Reading mutations in a nanobody against an XRE family regulator

The target is an XRE family transcriptional regulator from Eubacteriales: MPIRYKVNIIAALKEAGYSTYKLRKEKLLGEATLQKFRNEELVSWDNIATVCQLLCCQPGDLMEYIPEQPHPQEGV

The starting nanobody, numbered sequentially along its chain, is: QVQLVESGGGLAQAGGSLRLSCAASGRTDSIKIVAWFRQPPGKEREFVAAGSASSDRTYYADSVKGRFTISRDNAKNTVYLQMNSLKPEDTAVYYCAARDGGFTQKAERYDYWGQGTQVTVSS

This is the structural model for those sequences.
Amino acid sequence: MPIRYKVNIIAALKEAGYSTYKLRKEKLLGEATLQKFRNEELVSWDNIATVCQLLCCQPGDLMEYIPEQPHPQEGV
Amino acid sequence: QVQLVESGGGLAQAGGSLRLSCAASGRTDSIKIVAWFRQPPGKEREFVAAGSASSDRTYYADSVKGRFTISRDNAKNTVYLQMNSLKPEDTAVYYCAARDGGFTQKAERYDYWGQGTQVTVSS
């Protein structure tokens, strides 16, 4: 399913003042979740909600659906 | 197209107060974050404060926490920066900026900018 992050989540958090050290120390996001963001992998909806709270944004600011498959040609 | 106009800058004594205003016009319904940046003499532009256009969420640089307060008046499409306990190091051109996205301290992420207003704090 081609749901993609449209921003670098780790960079966006750092740009808002949330270093990965701070995120772990304050128990906002765990190391496994941070590694998934680094690899652009799926995380839980609870983790997405945490990012939205920290950045004051909506999930649609973080991700989008990108249809990758072309429509089949009309054959004959 | 969004236009931002700052006002309220000027001269202040150390320990004094000023209130800056940022009036927004145009297609303001897409704006999610309004922020204040400042550029001290000879330095890079730096983040000061930001607020959500739709909630009470606010953000402050460590250097201004407890002294500056951001607020908004949605009926007037205006964001305010109340600056108290001013210090000479607060001397800068203050800019209002806005974006359609989540909070960030990076000036390069902001799409709309005012022309700036000078704040000068003397000892």
């Amino acid at each position: 399913m081609p749901i993609r992050y449209k921003v670098n989540i780790i960079a966006a958090l750092k740009e808002a003042g949330y270093s990965t050290y701070k995120l772990r120390k304050e128990k906002l996001l765990g190391e496994a979740t941070l590694q998934k963001f680094r690899n652009e992998e799926l995380v839980s909806w609870d983790n997405i909600a945490t990012v939205c709270q920290l950045l004051c944004c909506q999930p649609g600011d973080l991700m989008e659906y990108i249809p990758e498959q072309p429509h089949p040609q009309e054959g004959v | 197209q969004v236009q931002l106009v700052e006002s309220g800058g000027g001269l202040a004594q150390a320990g004094g107060s000023l209130r800056l205003s940022c009036a927004a016009s145009g297609r303001t319904d897409s704006i999610k974050i309004v922020a204040w940046f400042r550029q001290p003499p000879g330095k890079e532009r730096e983040f000061v404060a930001a607020g959500s256009a739709s909630s009470d969420r606010t953000y402050y640089a460590d250097s201004v926490k407890g002294r500056f307060t951001i607020s908004r008046d949605n009926a007037k499409n205006t964001v305010y920066l109340q600056m108290n306990s001013l210090k000479p190091e607060d001397t800068a051109v203050y800019y209002c900026a806005a974006r359609d996205g989540g909070f960030t301290q990076k000036a390069e992420r902001y799409d709309y900018w005012g022309q700036g207003t000078q704040v000068t704090v003397s000892s």

All structures and outcomes here are computed predictions, not measurements.

Is Y59V+K106S predicted to make the nanobody stick better? No, predicted binding is worse, and the starting sequence remains the working design. In CDR2, Tyr59 hydrogen-bonds to the backbone of target Leu54 and rests against target Cys56, while Lys106 in CDR3 lies against target Glu15. Both replacements are shorter, but the mutant cannot be placed reliably, so its contacts are unknown.

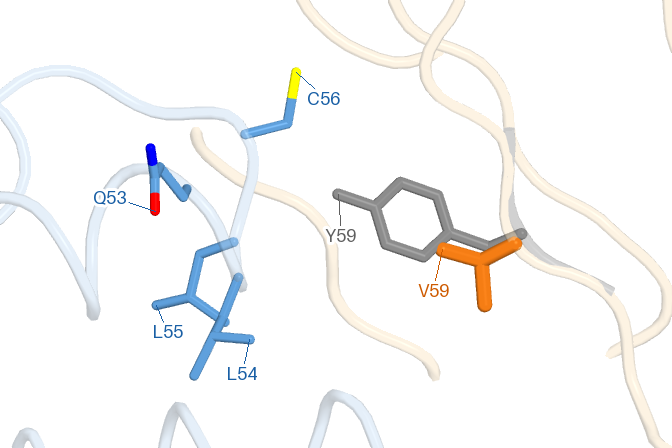
Y59V laid onto the earlier pose near target Leu54 and Cys56, with the old side chain gray, the new orange and target residues blue. Here and below, any dashes link polar atoms that lie close in one sampled model; a bond that most other predictions lack is treated as absent in the text.

Is predicted binding preserved, improved or reduced following R57H+T104H? Greatly reduced. Arg57 in CDR2 hydrogen-bonds to target Tyr18 and touches target Cys56; Thr104 in CDR3 only grazes target Glu15 and Ala16. Histidine may lack the reach of the first or crowd the second, though no dependable pose emerges to check.

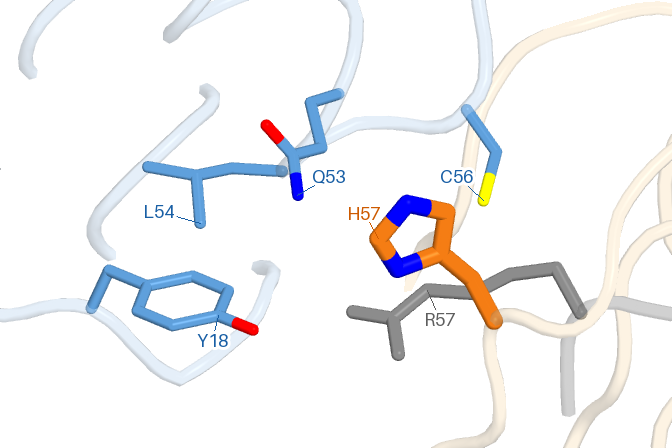
R57H with target Tyr18, Gln53, Leu54 and Cys56.

True or false: Y59M+T104I should bind about as well as the working design? False; it is predicted to bind far worse, with an uncertain pose. Both mutations remove a hydroxyl, including the one Tyr59 offers to target Leu54. Neither hydrophobic replacement can be blamed alone.

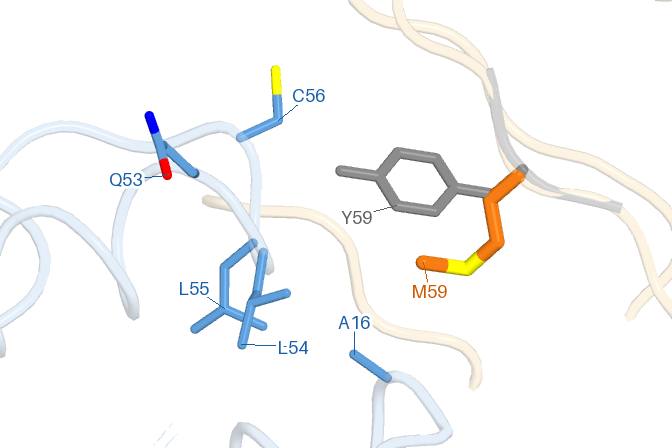
Y59M laid onto the earlier pose near target Leu54 and Cys56.

Is K32G+R57H+F103Y+R109H a better, worse or equivalent binder in the model? Much worse, with no settled placement. Two salt bridges are at stake: Lys32 in CDR1 with target Asp61, and Arg109 in CDR3 with target Glu15. Glycine and mostly neutral histidine are poor substitutes for those charges. The mutant also changes Arg57 and adds a hydroxyl to CDR3's Phe103, which sits against nonpolar target Ala16 and Leu55.

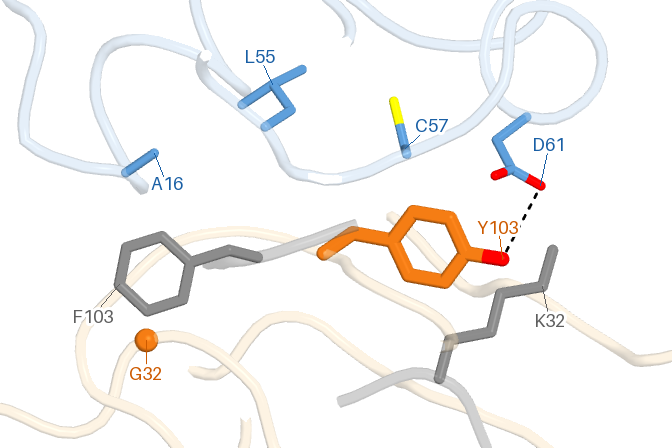
F103Y and K32G with target Ala16, Leu55, Cys57 and Asp61.

Does R57L+F103Y+K106R+R109I strengthen predicted binding? No, it weakens it greatly, and the pose is unreliable. Leucine cannot make Arg57's hydrogen bond to target Tyr18, nor isoleucine Arg109's salt bridge. Position 106 stays positive, which does not rescue the combination.

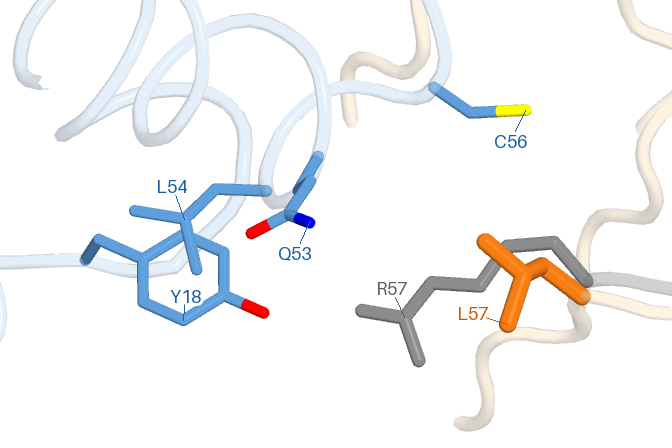
R57L laid onto the earlier pose near target Tyr18 and Cys56.

Does Y59W+F103A+T104F+R109N preserve, improve or reduce predicted binding? It reduces it sharply, leaving no credible pose. The mutant strips the Phe103 ring from target Ala16 and Leu55 and removes the charge facing target Glu15. Larger rings at binder positions 59 and 104 fail to compensate.

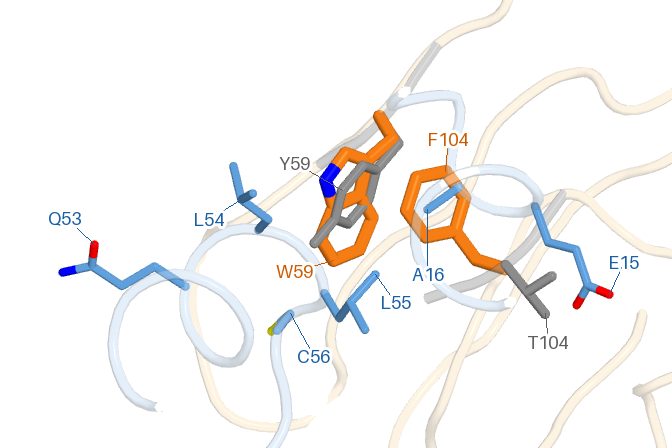
Y59W and T104F laid onto the earlier pose near target Glu15, Ala16, Leu54 and Cys56.

S52T+Y59P and the working design are expected to bind about equally: true or false? False; the mutant is predicted to bind better and becomes the working design. In CDR2, Thr52 presses against target Cys56, which Ser52 only brushed. Pro59 gives up the tyrosine's hydrogen bond but keeps the Cys56 contact, so that bond is dispensable here. Binder Arg57 gains packing against target Tyr18 and Gln53, and Phe103 against Cys56, suggesting a snugger fit overall.

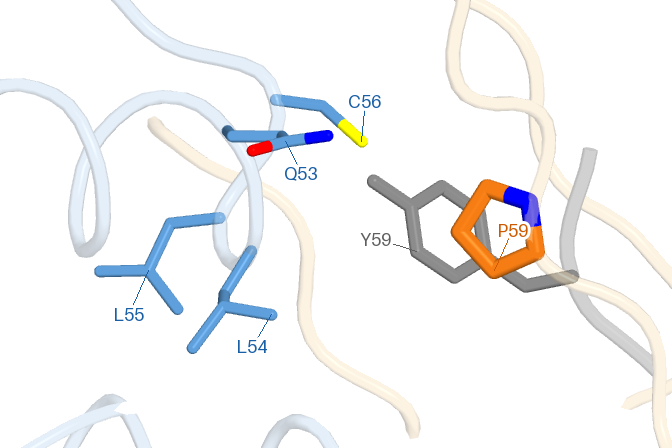
Y59P with target Gln53, Leu54, Leu55 and Cys56.

How does R57Y+R109L rate in the model: better, worse or equivalent? Far worse, and its position on the target is unclear. Arg57 now spans target Tyr18, Gln53, Leu54 and Cys56, an arrangement a stiff ring may not reproduce. Leu109 also has no charge to pair with target Glu15.

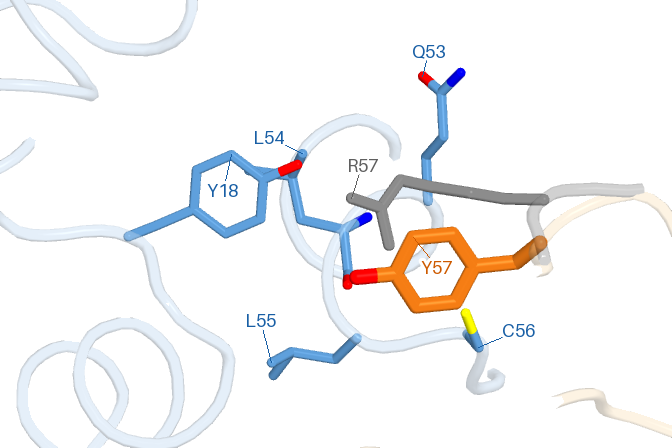
R57Y laid onto the earlier pose near target Tyr18, Gln53 and Cys56.

Should T52E+R57S+F103L+T104I give a tighter binder? No, predicted binding falls steeply, without a trustworthy pose. The mutant puts a charge where Thr52 meets target Cys56 and shrinks two well-connected binder residues, Arg57 and Phe103. It also replaces Thr104, which in this design hydrogen-bonds to the backbone of target Glu15.

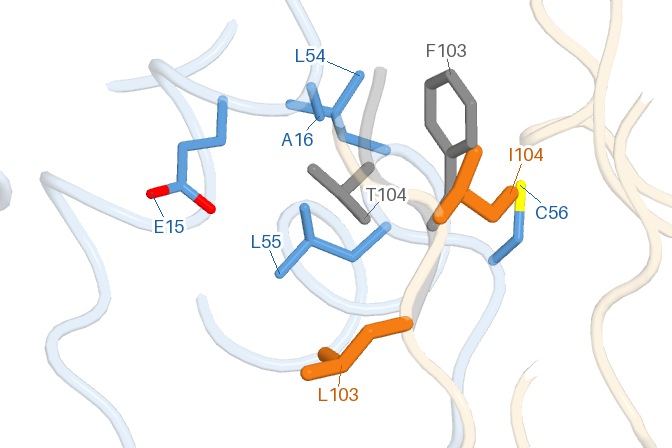
F103L and T104I laid onto the earlier pose near target Glu15, Ala16 and Leu55.

After I33V+G102L, is predicted binding preserved, improved or reduced? Preserved, and the working design stays. In CDR3, Leu102 covers target Val7, Leu55 and Cys57, where glycine made little contact. Val33 in CDR1 remains marginal, as isoleucine was. Binder Thr104 gains a hydrogen bond to target Glu15, but Arg57 loses its packing on target Cys56, so gains and losses may cancel.

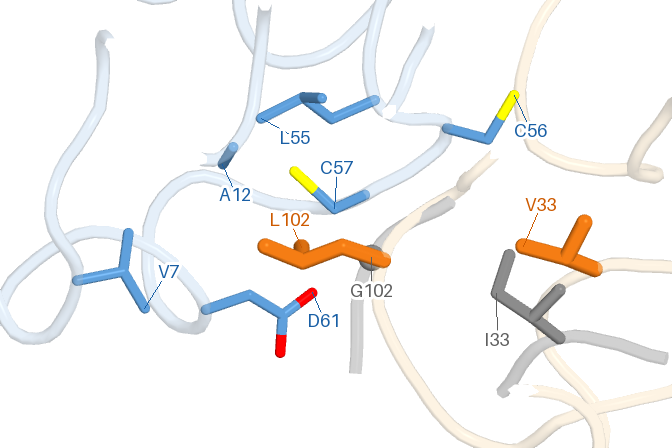
G102L and I33V with target Val7, Leu55, Cys56 and Cys57.

True or false: K106R+R109N matches the working design in predicted binding? False; it is far worse and cannot be positioned with confidence. Lys106 and Arg109 both form salt bridges with target Glu15 in the working design. Arginine keeps the first charge while asparagine removes the second, making Arg109 the likelier loss, though the mutations are not tested separately.

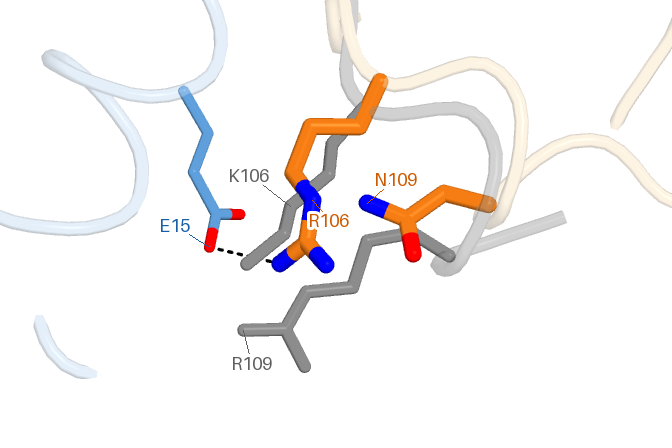
K106R and R109N with target Glu15.

Is S55G+F103L predicted to be better, worse or equivalent? Worse. In CDR2, Gly55 loses serine's contact with target Cys56. Leu103 keeps the backbone hydrogen bond to target Leu55 and still touches Leu55 and Cys56, but no longer reaches target Ala16. Binder Lys32 loses its salt bridge and Arg57 some packing, as though the smaller side chains loosen the wider interface.

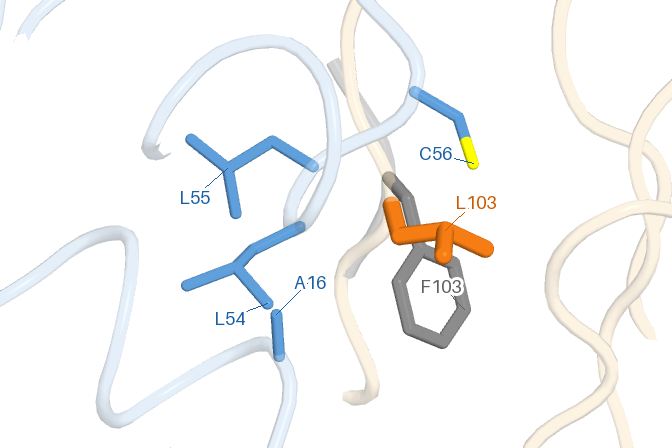
F103L with target Ala16, Leu54, Leu55 and Cys56.

Does R57N+D100G+G102F+Q105R help the nanobody hold on in the model? Yes, predicted binding improves, and this becomes the working design. Phe102 covers a hydrophobic patch of target Val7, Ala12, Leu55 and Cys57, adding Ala12 to what leucine reached. Arg105 in CDR3 keeps glutamine's backbone bond to target Glu15 and its packing on Ala16, and adds a hydrogen bond to the Ala16 backbone. Asn57 gives up target Tyr18 and Leu54 but bonds to the backbone of target Gln53, so arginine is not essential there. Position 100 has no steady contact before or after. The credit belongs to the set.

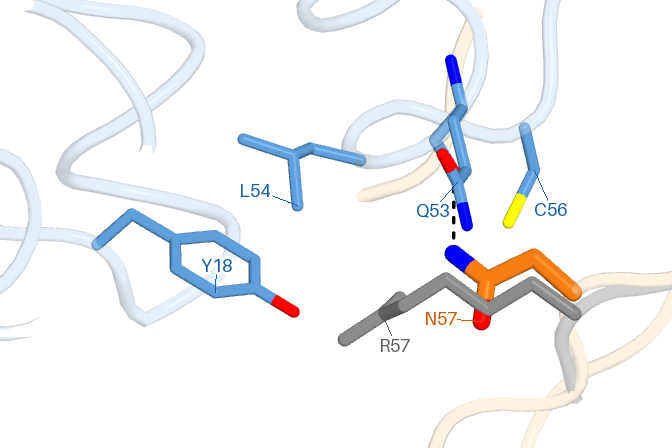
R57N with target Tyr18, Gln53, Leu54 and Cys56.

Is predicted binding preserved, improved or reduced by T52S+F102Y? Improved, and the mutant is carried forward. Tyr102 covers the same four target residues as phenylalanine, while Ser52 returns to skimming target Cys56. The contacts do not explain the gain, but they show that this design can do without Thr52's packing.

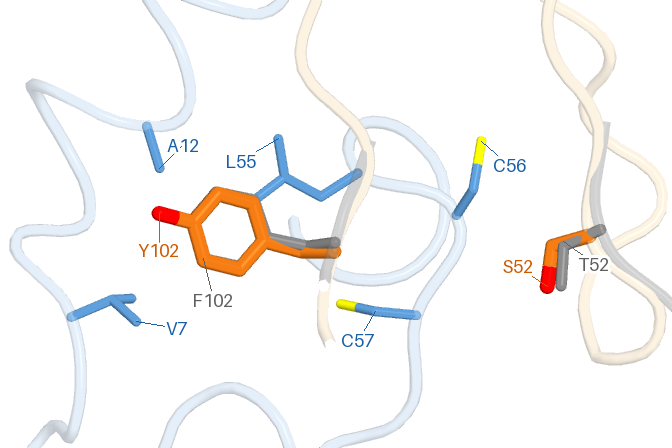
F102Y and T52S with target Val7, Ala12, Leu55, Cys56 and Cys57.

N57R+P59Y+T104S+R109Y should bind about like the working design: true or false? False; predicted binding is much worse and the pose is unresolved. Restoring the original binder residues at 57 and 59 replaces two compact contacts with target Cys56. The mutant also trims Thr104 and removes Arg109's charge, so the reversions may not be the cause.

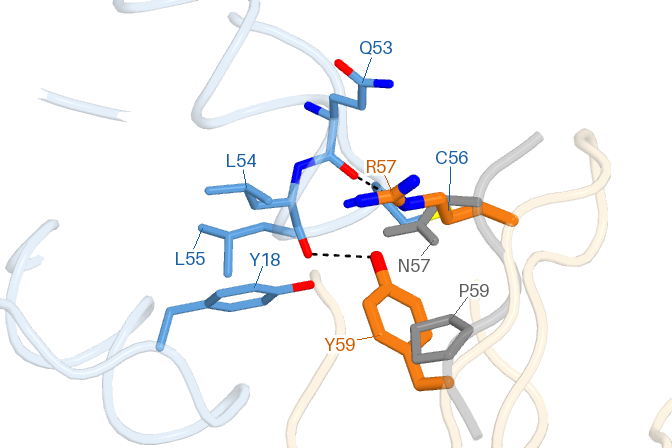
N57R and P59Y with target Tyr18, Gln53, Leu54 and Cys56.

Is I33E+S55G modelled as a better, worse or equivalent binder? A much worse one, with no convincing placement. Binder Ile33 and Ser55 both lie against target Cys56 in this design. Glutamate brings a charge to that largely nonpolar contact, and glycine removes a side chain from it; either could be costly.

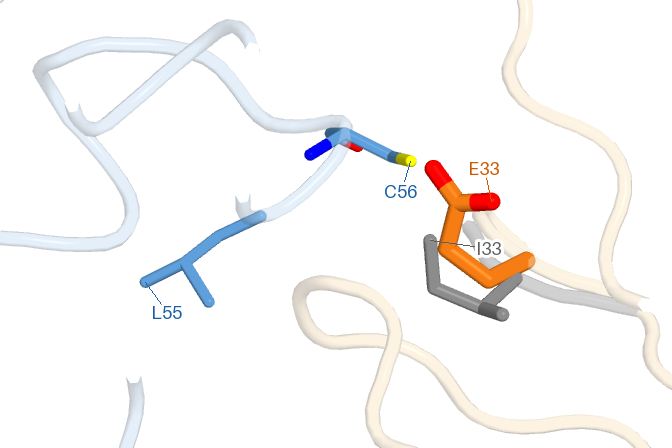
I33E laid onto the earlier pose near target Leu55 and Cys56.

Is S54N+N57V+P59L+G101S expected to bind more tightly? No, far more weakly. Asn54 loses Ser54's backbone hydrogen bond to target Gln58. Val57 still touches target Cys56 but loses the bond to target Gln53. Binder Leu59 and the unchanged Ser55 both leave Cys56, while position 101 stays peripheral. CDR2 appears to lose much of its grip.

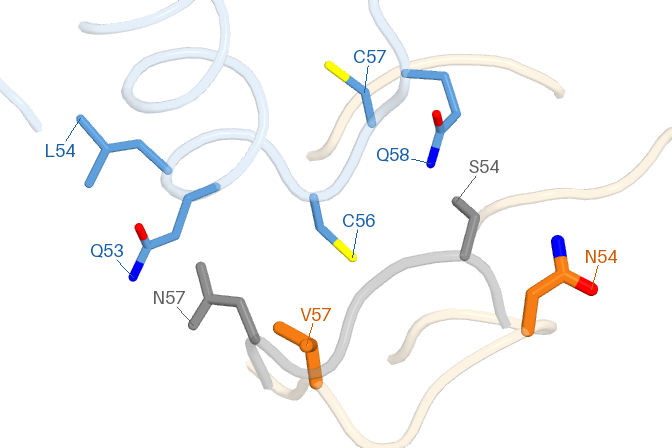
N57V and S54N with target Gln53, Cys56 and Gln58.

Does F103W+T104K+R105H+K106N leave predicted binding preserved, improved or reduced? Heavily reduced, with the pose in doubt. This rewrites the CDR3 stretch along target Glu15 and Ala16. Tryptophan may crowd Phe103's site, and the new Lys104 does not appear to make up for replacing Arg105 and Lys106.

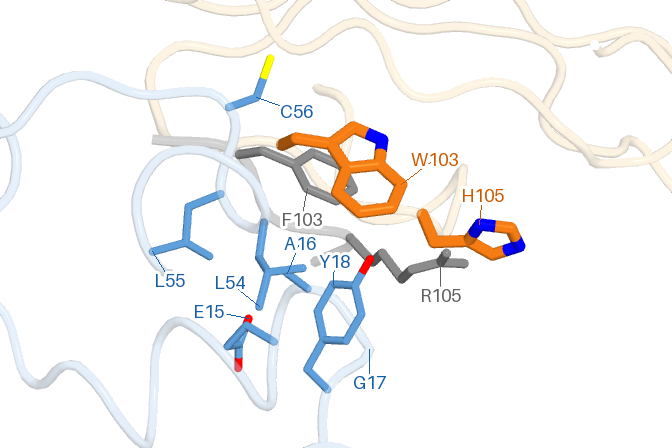
F103W and R105H with target Glu15, Ala16 and Leu55.

True or false: F103L+R105Y binds about as well as the working design in the model? False; it is predicted to bind far worse. Local contacts give little warning: Leu103 keeps all of phenylalanine's partners, and Tyr105 keeps the hydrogen bonds while adding packing on target Glu15 and Gly17. However, binder Ile33 and Pro59 lose target Cys56, suggesting that a change in CDR3 can unseat the other loops.

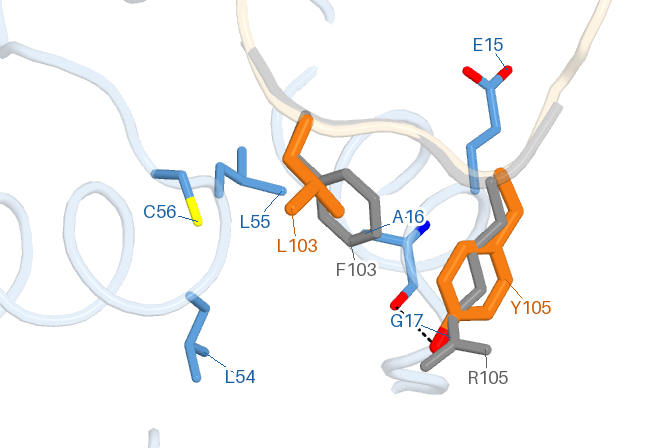
F103L and R105Y with target Glu15, Ala16, Gly17 and Leu55.

The best design carries R57N+Y59P+D100G+G102Y+Q105R. It has a confidently modelled interface and is predicted to bind far better than the start: QVQLVESGGGLAQAGGSLRLSCAASGRTDSIKIVAWFRQPPGKEREFVAAGSASSDNTPYADSVKGRFTISRDNAKNTVYLQMNSLKPEDTAVYYCAARGGYFTRKAERYDYWGQGTQVTVSS

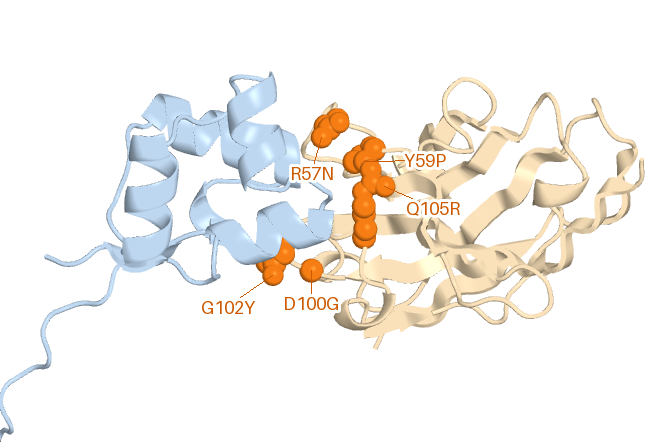
The final complex, with the target pale blue, the binder pale orange and side chains that differ from the start as orange spheres.

What does this target want from a binder? In CDR3, the predictions favor an aromatic residue at 102, with tyrosine in the best design, over target Val7, Ala12, Leu55 and Cys57. They favor phenylalanine at 103 against target Ala16, Leu55 and Cys56, with its backbone bonded to Leu55. Around target Glu15 and Ala16, they favor positive side chains: Arg105 for hydrogen bonding, Lys106 for packing and Arg109 for the salt bridge.

Around target Cys56, the predictions favor compact, uncharged binder residues: Ile33, Ser55, Asn57 and Pro59. Binder Asp56 and Asn57 hydrogen-bond to target Gln53, and Ser54 to target Gln58, securing the edges.

The predictions argue against removing the charge at binder position 109, replacing Phe103, Thr104 or Lys106, cutting Ser55 to glycine, or placing glutamate beside target Cys56. Every mutant combines several mutations, so these are patterns across combinations rather than proven effects of single residues.